Student: The target is the transcription antitermination protein NusB from Rickettsia massiliae: MSSNKINKKSIARIAAVQAIYQNILQNNDDMDDIMQNVLSFYQNNNSITDLPENLKISLSISHFKMLVKSVFENINKLDEIIDNHLTNDKDPAHMPILLRALLRVSICELLFCPTTPAKVVINEYTDIANDMLNEHEIGFVNSVLDKIAKEHTRLI

The starting design is a 67-residue minibinder: MSEITKEMREEFSEAVVRYISKKLLKAYYAEGDEEAWELFLEFLETGSPENVEVAKEVLKMFEEMFQ

This is the structural model for those sequences.
Amino acid sequence: MSSNKINKKSIARIAAVQAIYQNILQNNDDMDDIMQNVLSFYQNNNSITDLPENLKISLSISHFKMLVKSVFENINKLDEIIDNHLTNDKDPAHMPILLRALLRVSICELLFCPTTPAKVVINEYTDIANDMLNEHEIGFVNSVLDKIAKEHTRLI
Amino acid sequence: MSEITKEMREEFSEAVVRYISKKLLKAYYAEGDEEAWELFLEFLETGSPENVEVAKEVLKMFEEMFQ
């Protein structure tokens, strides 16, 4: 019962951001290689966390794979959306890799994964952003996701 | 041959620990879930020093927020 407090999809989201971070950093477009590397890292629990038995990490492998695959399938569109939210004096090539990875995954889930309510997506990736990004970057993520959620709702 | 840095792998590991800590502490502080508190205390007793340090930072944030 108590282990049910940890959402398997939430861990899958963190792992997906890690996969896309590795894709960018390593210039590696071999999606299957990246997914296998990240899953191995998470499945060998000792290298990530030393959690008590009743808190052992459990990630949704299917949700992880769906997120990573969806990002790879839509990468050019996702980057266009991200870059269009930058001001004209910002160079897209200078965006920190982690920020771009988080935006790719979060926007992808918001737009292309209809089974997850928009409020859930925004809350989950805001939590990840708060853990990994600086205040300016967190504000940018919130602004982008809010705009997209409003536009997506209107298109329905 | 670029490799993900050890520092960056540790940041993702810390993000998972922060997520777990925040979920347990939110359940305790916002909803009075005593089981979540007992699980968090068990983590502090048995977790690795690195993970416990992260969890204690999260606890400090919640103590300040609710005090």
């Amino acid at each position: 019962m108590s282990s049910n407090k940890i959402n398997k999809k939430s861990i899958a989201r963190i792992a997906a951001v890690q996969a896309i971070y590795q894709n960018i950093l390593q210039n590696n477009d071999d999606m299957d290689d990246i997914m296998q590397n990240v899953l191995s890292f998470y499945q060998n629990n000792n290298s990530i966390t030393d959690l008590p038995e009743n808190l052992k990490i459990s990630l949704s492998i299917s949700h992880f794979k769906m997120l990573v695959k969806s990002v790879f399938e839509n990468i050019n569109k996702l980057d266009e959306i991200i870059d269009n939210h930058l001001t004209n004096d910002k160079d897209p090539a200078h965006m920190p890799i982690l920020l771009r990875a988080l935006l790719r995954v979060s926007i992808c889930e918001l737009l292309f994964c209809p089974t997850t309510p928009a409020k859930v997506v925004i809350n989950e990736y805001t939590d990840i952003a708060n853990d990994m990004l600086n205040e300016h970057e967190i504000g940018f993520v919130n602004s982008v996701l809010d705009k997209i959620a409003k536009e997506h709702t209107r298109l329905i | 041959m670029s490799e993900i840095t050890k520092e960056m792998r540790e940041e993702f590991s810390e993000a998972v620990v922060r997520y777990i800590s925040k979920k347990l502490l939110k359940a305790y502080y916002a909803e009075g879930d005593e089981e979540a508190w007992e699980l968090f205390l068990e983590f502090l007793e048995t977790g690795s020093p690195e993970n416990v340090e992260v969890a204690k930072e999260v606890l400090k944030m919640f103590e300040e927020m609710f005090q």

What does the site look like?

Tutor: Binder helix 1 lies across a largely helical surface. Its F12 sits among target V17, Q18, Y21, L98 and M132, its I20 meets target I6, L51 and I57, and its K22 pairs with target D131. Binder helix 2 covers the target loop around P52. The structures and changes in binding described here are all predictions, not measurements.

Student: Each trial edits the parent, the best binder so far. Is F12S/F43L a neutral change as far as binding goes?

Tutor: No, it's predicted to be strongly detrimental. Binder F12 fills that mostly hydrophobic patch, and F43, on helix 2, rests against target L51 and P52. With both rings gone, the binder cannot be placed reliably. Lost hydrophobic burial is the likely cause, though neither edit can be blamed alone.

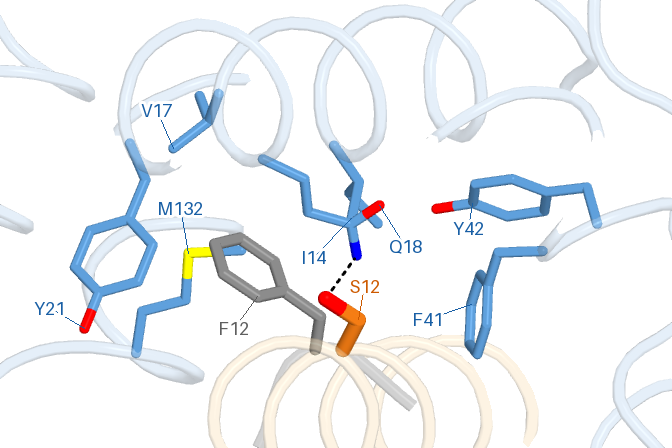
F12S beside target I14, V17, Q18, Y21, F41, Y42 and M132, with the old side chain gray, the new one orange and target residues blue. Throughout, dashed lines are the polar contacts of just the one model drawn; the discussion ignores those that don't recur across predictions.

Student: Estimate whether R9N/G47A improves, impairs or maintains binding.

Tutor: It likely improves binding, and this becomes the parent. On helix 1, N9 keeps the arginine's contact with target F41 and adds a hydrogen bond to target Q18. Binder loop position 47 only grazes target D50 either way. The pairing of two amides is a plausible explanation, but the edits arrive together.

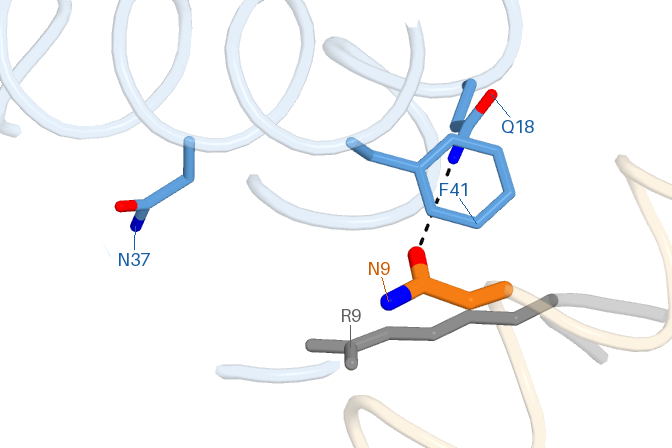
R9N with target Q18, N37 and F41.

Student: Will the target be bound less tightly after M1T/F12W/K23S?

Tutor: No, about equally tightly in the prediction, so the parent stays. W12 keeps the phenylalanine's partners and also reaches target I14 and F41, while the backbone of T1 bonds to target Q26. However, S23 largely lets go of target I6, and binder Y19 loses its hydrogen bond to target S10. The patch seems to have room for a larger ring, with gains and losses perhaps cancelling.

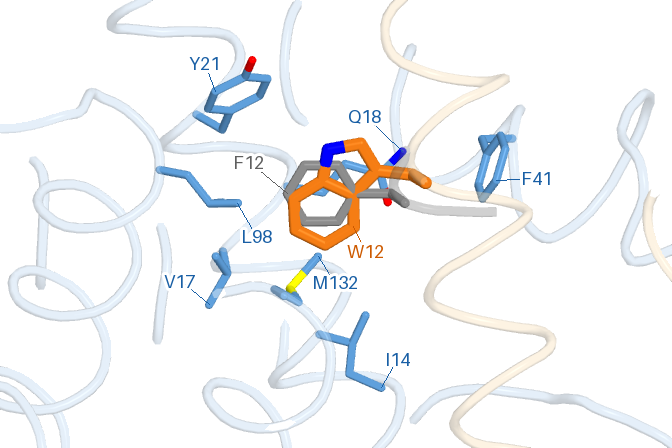
F12W among target I14, V17, Q18, Y21, F41, L98 and M132.

Student: In the computational model, does E50S tighten or loosen the complex?

Tutor: Neither; modelled binding is essentially unchanged, and the edit is dropped. This helix 3 position makes no lasting contact with the target as glutamate or serine, which probably explains why its charge matters little.

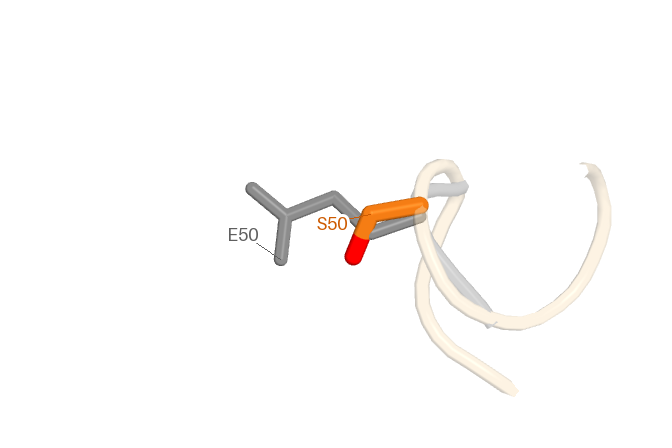
E50S, with no target residue near enough to draw.

Student: Verdict on N9R/L39E/A47G?

Tutor: Predicted neutral, so the parent keeps N9 and A47. Restoring R9 removes the hydrogen bond to target Q18, and G47 still just brushes target D50. On helix 2, E39 trades contact with target N54 for S2 and L55. Undoing the earlier pair ought to cost something, so either L39E compensates or that gain depends on context. The contacts don't settle which.

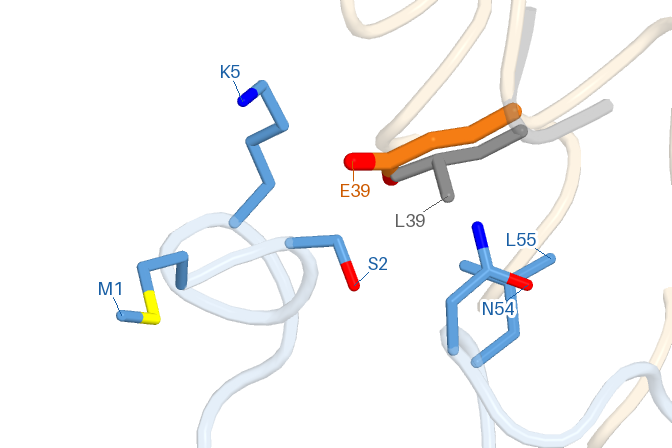
L39E with target M1, S2, K5, N54 and L55.

Student: Can I4Y/T5Q/M8V be regarded as beneficial for engagement of the target?

Tutor: No, it is computed to be inconsequential, and the parent stands. All three sit early in helix 1. V8 keeps the methionine's contacts with target Y21 and Q22 and adds Q18. But Y4 only skims target L25, where isoleucine packs, and Q5 lacks the threonine's hydrogen bond to target Q26. These changes may offset one another.

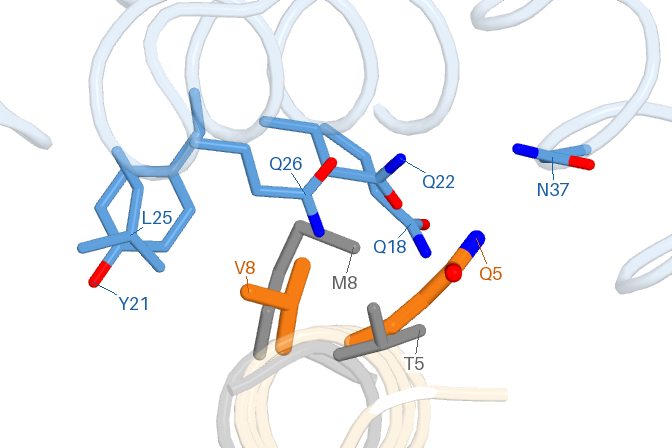
M8V and T5Q with target Q18, Y21, Q22, L25, Q26 and N37.

Student: Is M1K a neutral change for binding?

Tutor: No, it's predicted to be detrimental and is not kept. The binder's first residue hardly reaches target Q26 in either form, so local contacts don't explain the result. Farther along, contacts rearrange, with binder Y19 leaving target I14 and binder I20 leaving target L51.

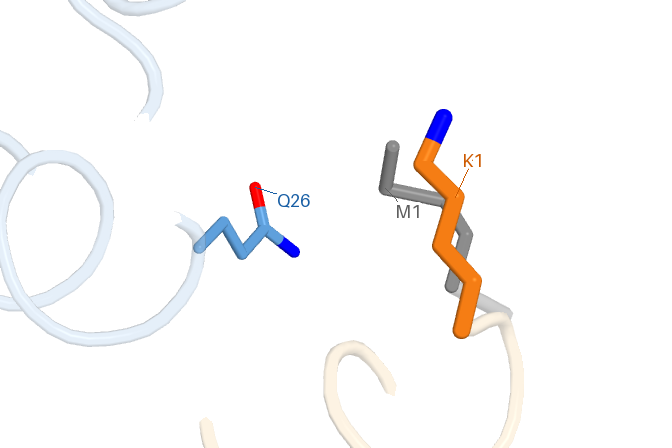
M1K near target Q26.

Student: Would you estimate that M8I improves, impairs or maintains binding?

Tutor: It likely improves binding, and I8 is carried forward. Methionine here touches target Y21 and Q22, whereas isoleucine also lies against Q18 and L25. A branched hydrophobic side chain appears to fit this face of the target helix. The shorter valine misses L25, although its accompanying edits blur that comparison.

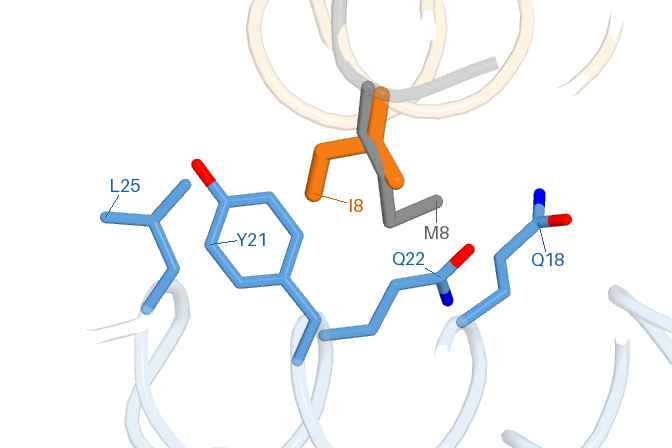
M8I against target Q18, Y21, Q22 and L25.

Student: Will the target be held less tightly after I20M/D33E/E38L?

Tutor: Yes, far less tightly by prediction, so the parent stays. Binder I20 nestles among target I6, L51 and I57, but M20 retains only I57. In the binder's loop, D33 forms a salt bridge with target K5 that E33 fails to keep, despite having the same charge. Position 38, on helix 2, has no stable partner either way. The whole binder shifts, plausibly because two anchors weaken at once.

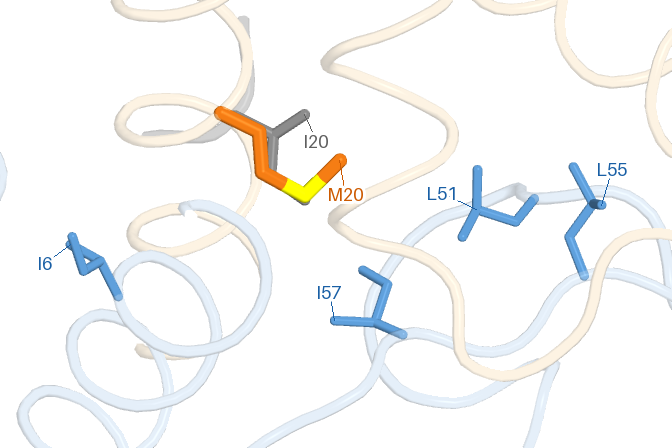
I20M with target I6, L51, L55 and I57.

Student: In the model, does T5Y/K23T/E42Y tighten or loosen the complex?

Tutor: Neither; modelled binding is about the same, and the edits are set aside. Y5 preserves the hydrogen bond to target Q26 and leans on Q22 and Q26. On helix 2, the new Y42 adds target L51 to the existing P52 contact. T23 still touches target I6 but gives up the lysine's salt bridge with target D127. The extra packing may merely balance such losses.

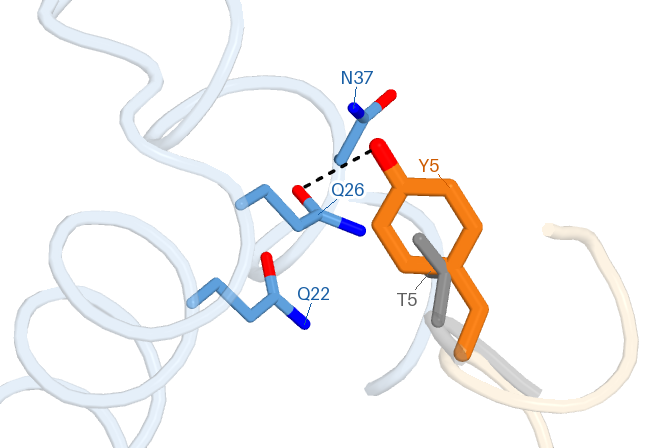
T5Y with target Q22, Q26 and N37.

Student: And the verdict on T5Q/S13G/K23Q?

Tutor: Beneficial in the prediction, making this the new parent. All three lie on helix 1. Where T5 hydrogen-bonds only to target Q26, Q5 reaches Q22, Q26 and N37. G13 surrenders the serine's bonds to target N45 and S47, and Q23 keeps target I6 while losing the D127 salt bridge. It is tempting to credit Q5, but it barely engages in the earlier T5Q trial, so the gain belongs to the combination.

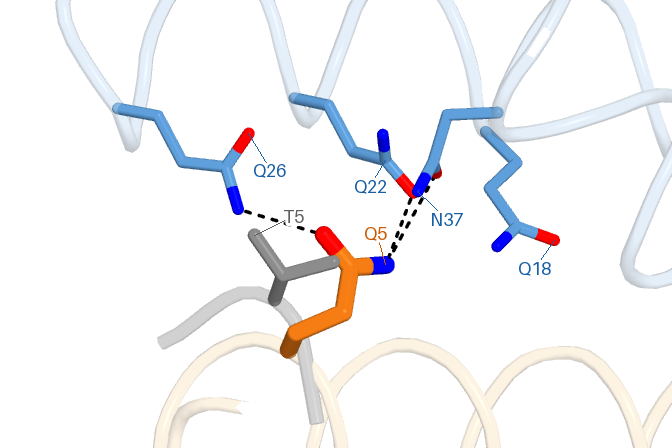
T5Q with target Q18, Q22, Q26 and N37.

Student: Can Y19L be regarded as beneficial for engaging the target?

Tutor: Yes, it is predicted to be beneficial, and it joins the parent. On helix 1, leucine keeps the packing against target S10, I11 and I14, but loses target I6 and the tyrosine's hydrogen bonds to target S10 and the N7 backbone. Binder Q23 now makes those bonds, and binder L24 picks up target I6. The smaller side chain seems to do the hydrophobic work while making room for the glutamine one turn away.

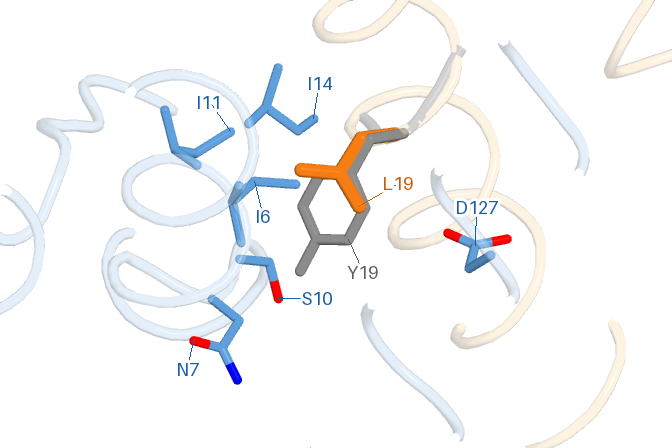
Y19L with target I6, N7, S10, I11, I14 and D127.

Student: Is N51A neutral as far as binding goes?

Tutor: No, its computed effect is detrimental, so N51 stays. This helix 3 asparagine only brushes target S47, while alanine rests on target I48. Meanwhile binder Q5 loses its bond to target Q22, and binder I8 loses target Q18 and Q22. The cost may come from that distant loosening of helix 1.

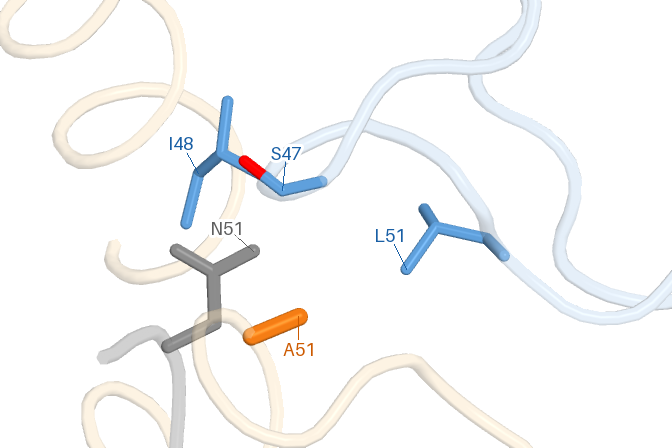
N51A near target S47, I48 and L51.

Student: Estimate whether K22F improves, impairs or maintains binding.

Tutor: It likely impairs binding and is discarded. The helix 1 lysine forms a salt bridge with target D131, whereas phenylalanine finds no steady partner. Binder Q23 also loses its bond to target S10. An aromatic ring is presumably a poor substitute for a positive charge beside this acidic residue.

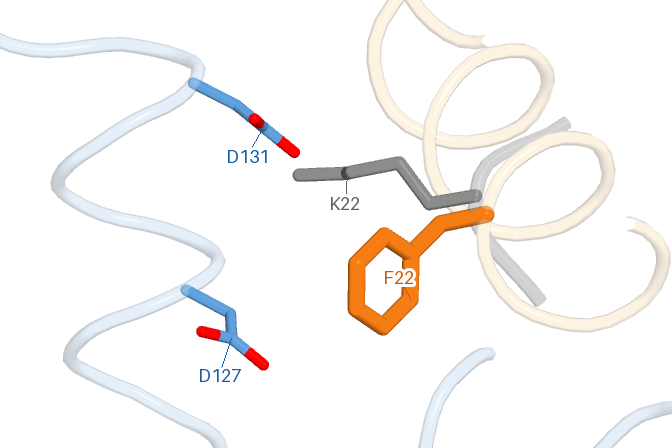
K22F near target D127 and D131.

Student: Will the target be bound less tightly after E3K?

Tutor: No, it is expected to be bound about equally tightly, and the parent is retained. Position 3, at the start of helix 1, has no persistent target contact with either charge, so the reversal probably has little to act on.

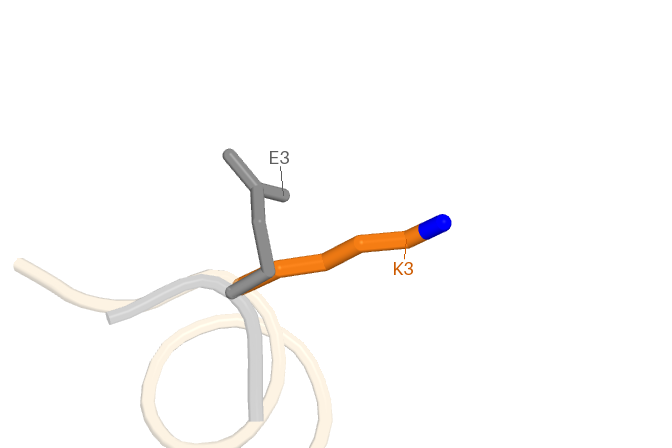
E3K, with no target residue close enough to show.

Student: Which design comes out best overall?

Tutor: The one carrying T5Q/M8I/R9N/S13G/Y19L/K23Q/G47A, which is predicted to bind far better than the start: MSEIQKEINEEFGEAVVRLISKQLLKAYYAEGDEEAWELFLEFLETASPENVEVAKEVLKMFEEMFQ

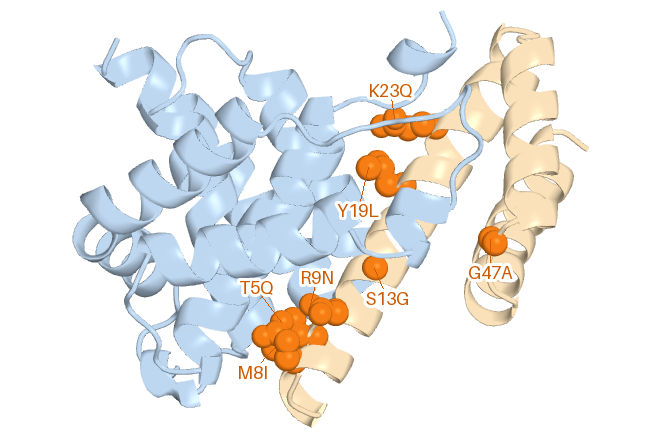
The final complex, with the target pale blue, the binder pale orange and side chains that differ from the start as orange spheres.

Student: So what does this target want from a binder?

Tutor: The predictions favor a hydrophobic face along helix 1. That means isoleucine at 8 against target Y21 and L25, an aromatic ring at 12 between target V17, Y21, L98 and M132, leucine at 19 against target I11 and I14, and isoleucine at 20 among target I6, L51 and I57. Binder F43 extends this surface from helix 2.

Around that face, the favored design uses amides: Q5 for target Q22 and Q26, N9 for target Q18, and Q23 for target N7 and S10, although none is tested alone. It also matches charges, with binder K22 facing target D131 and binder D33 facing target K5.

The predictions argue against removing the rings at binder positions 12 and 43 together, disturbing I20 and D33 together, or exchanging K22 for phenylalanine. Changing the charge at positions 3 and 50 offers little, but sparse contact does not make a position safe to edit, since M1K and N51A both weaken predicted binding.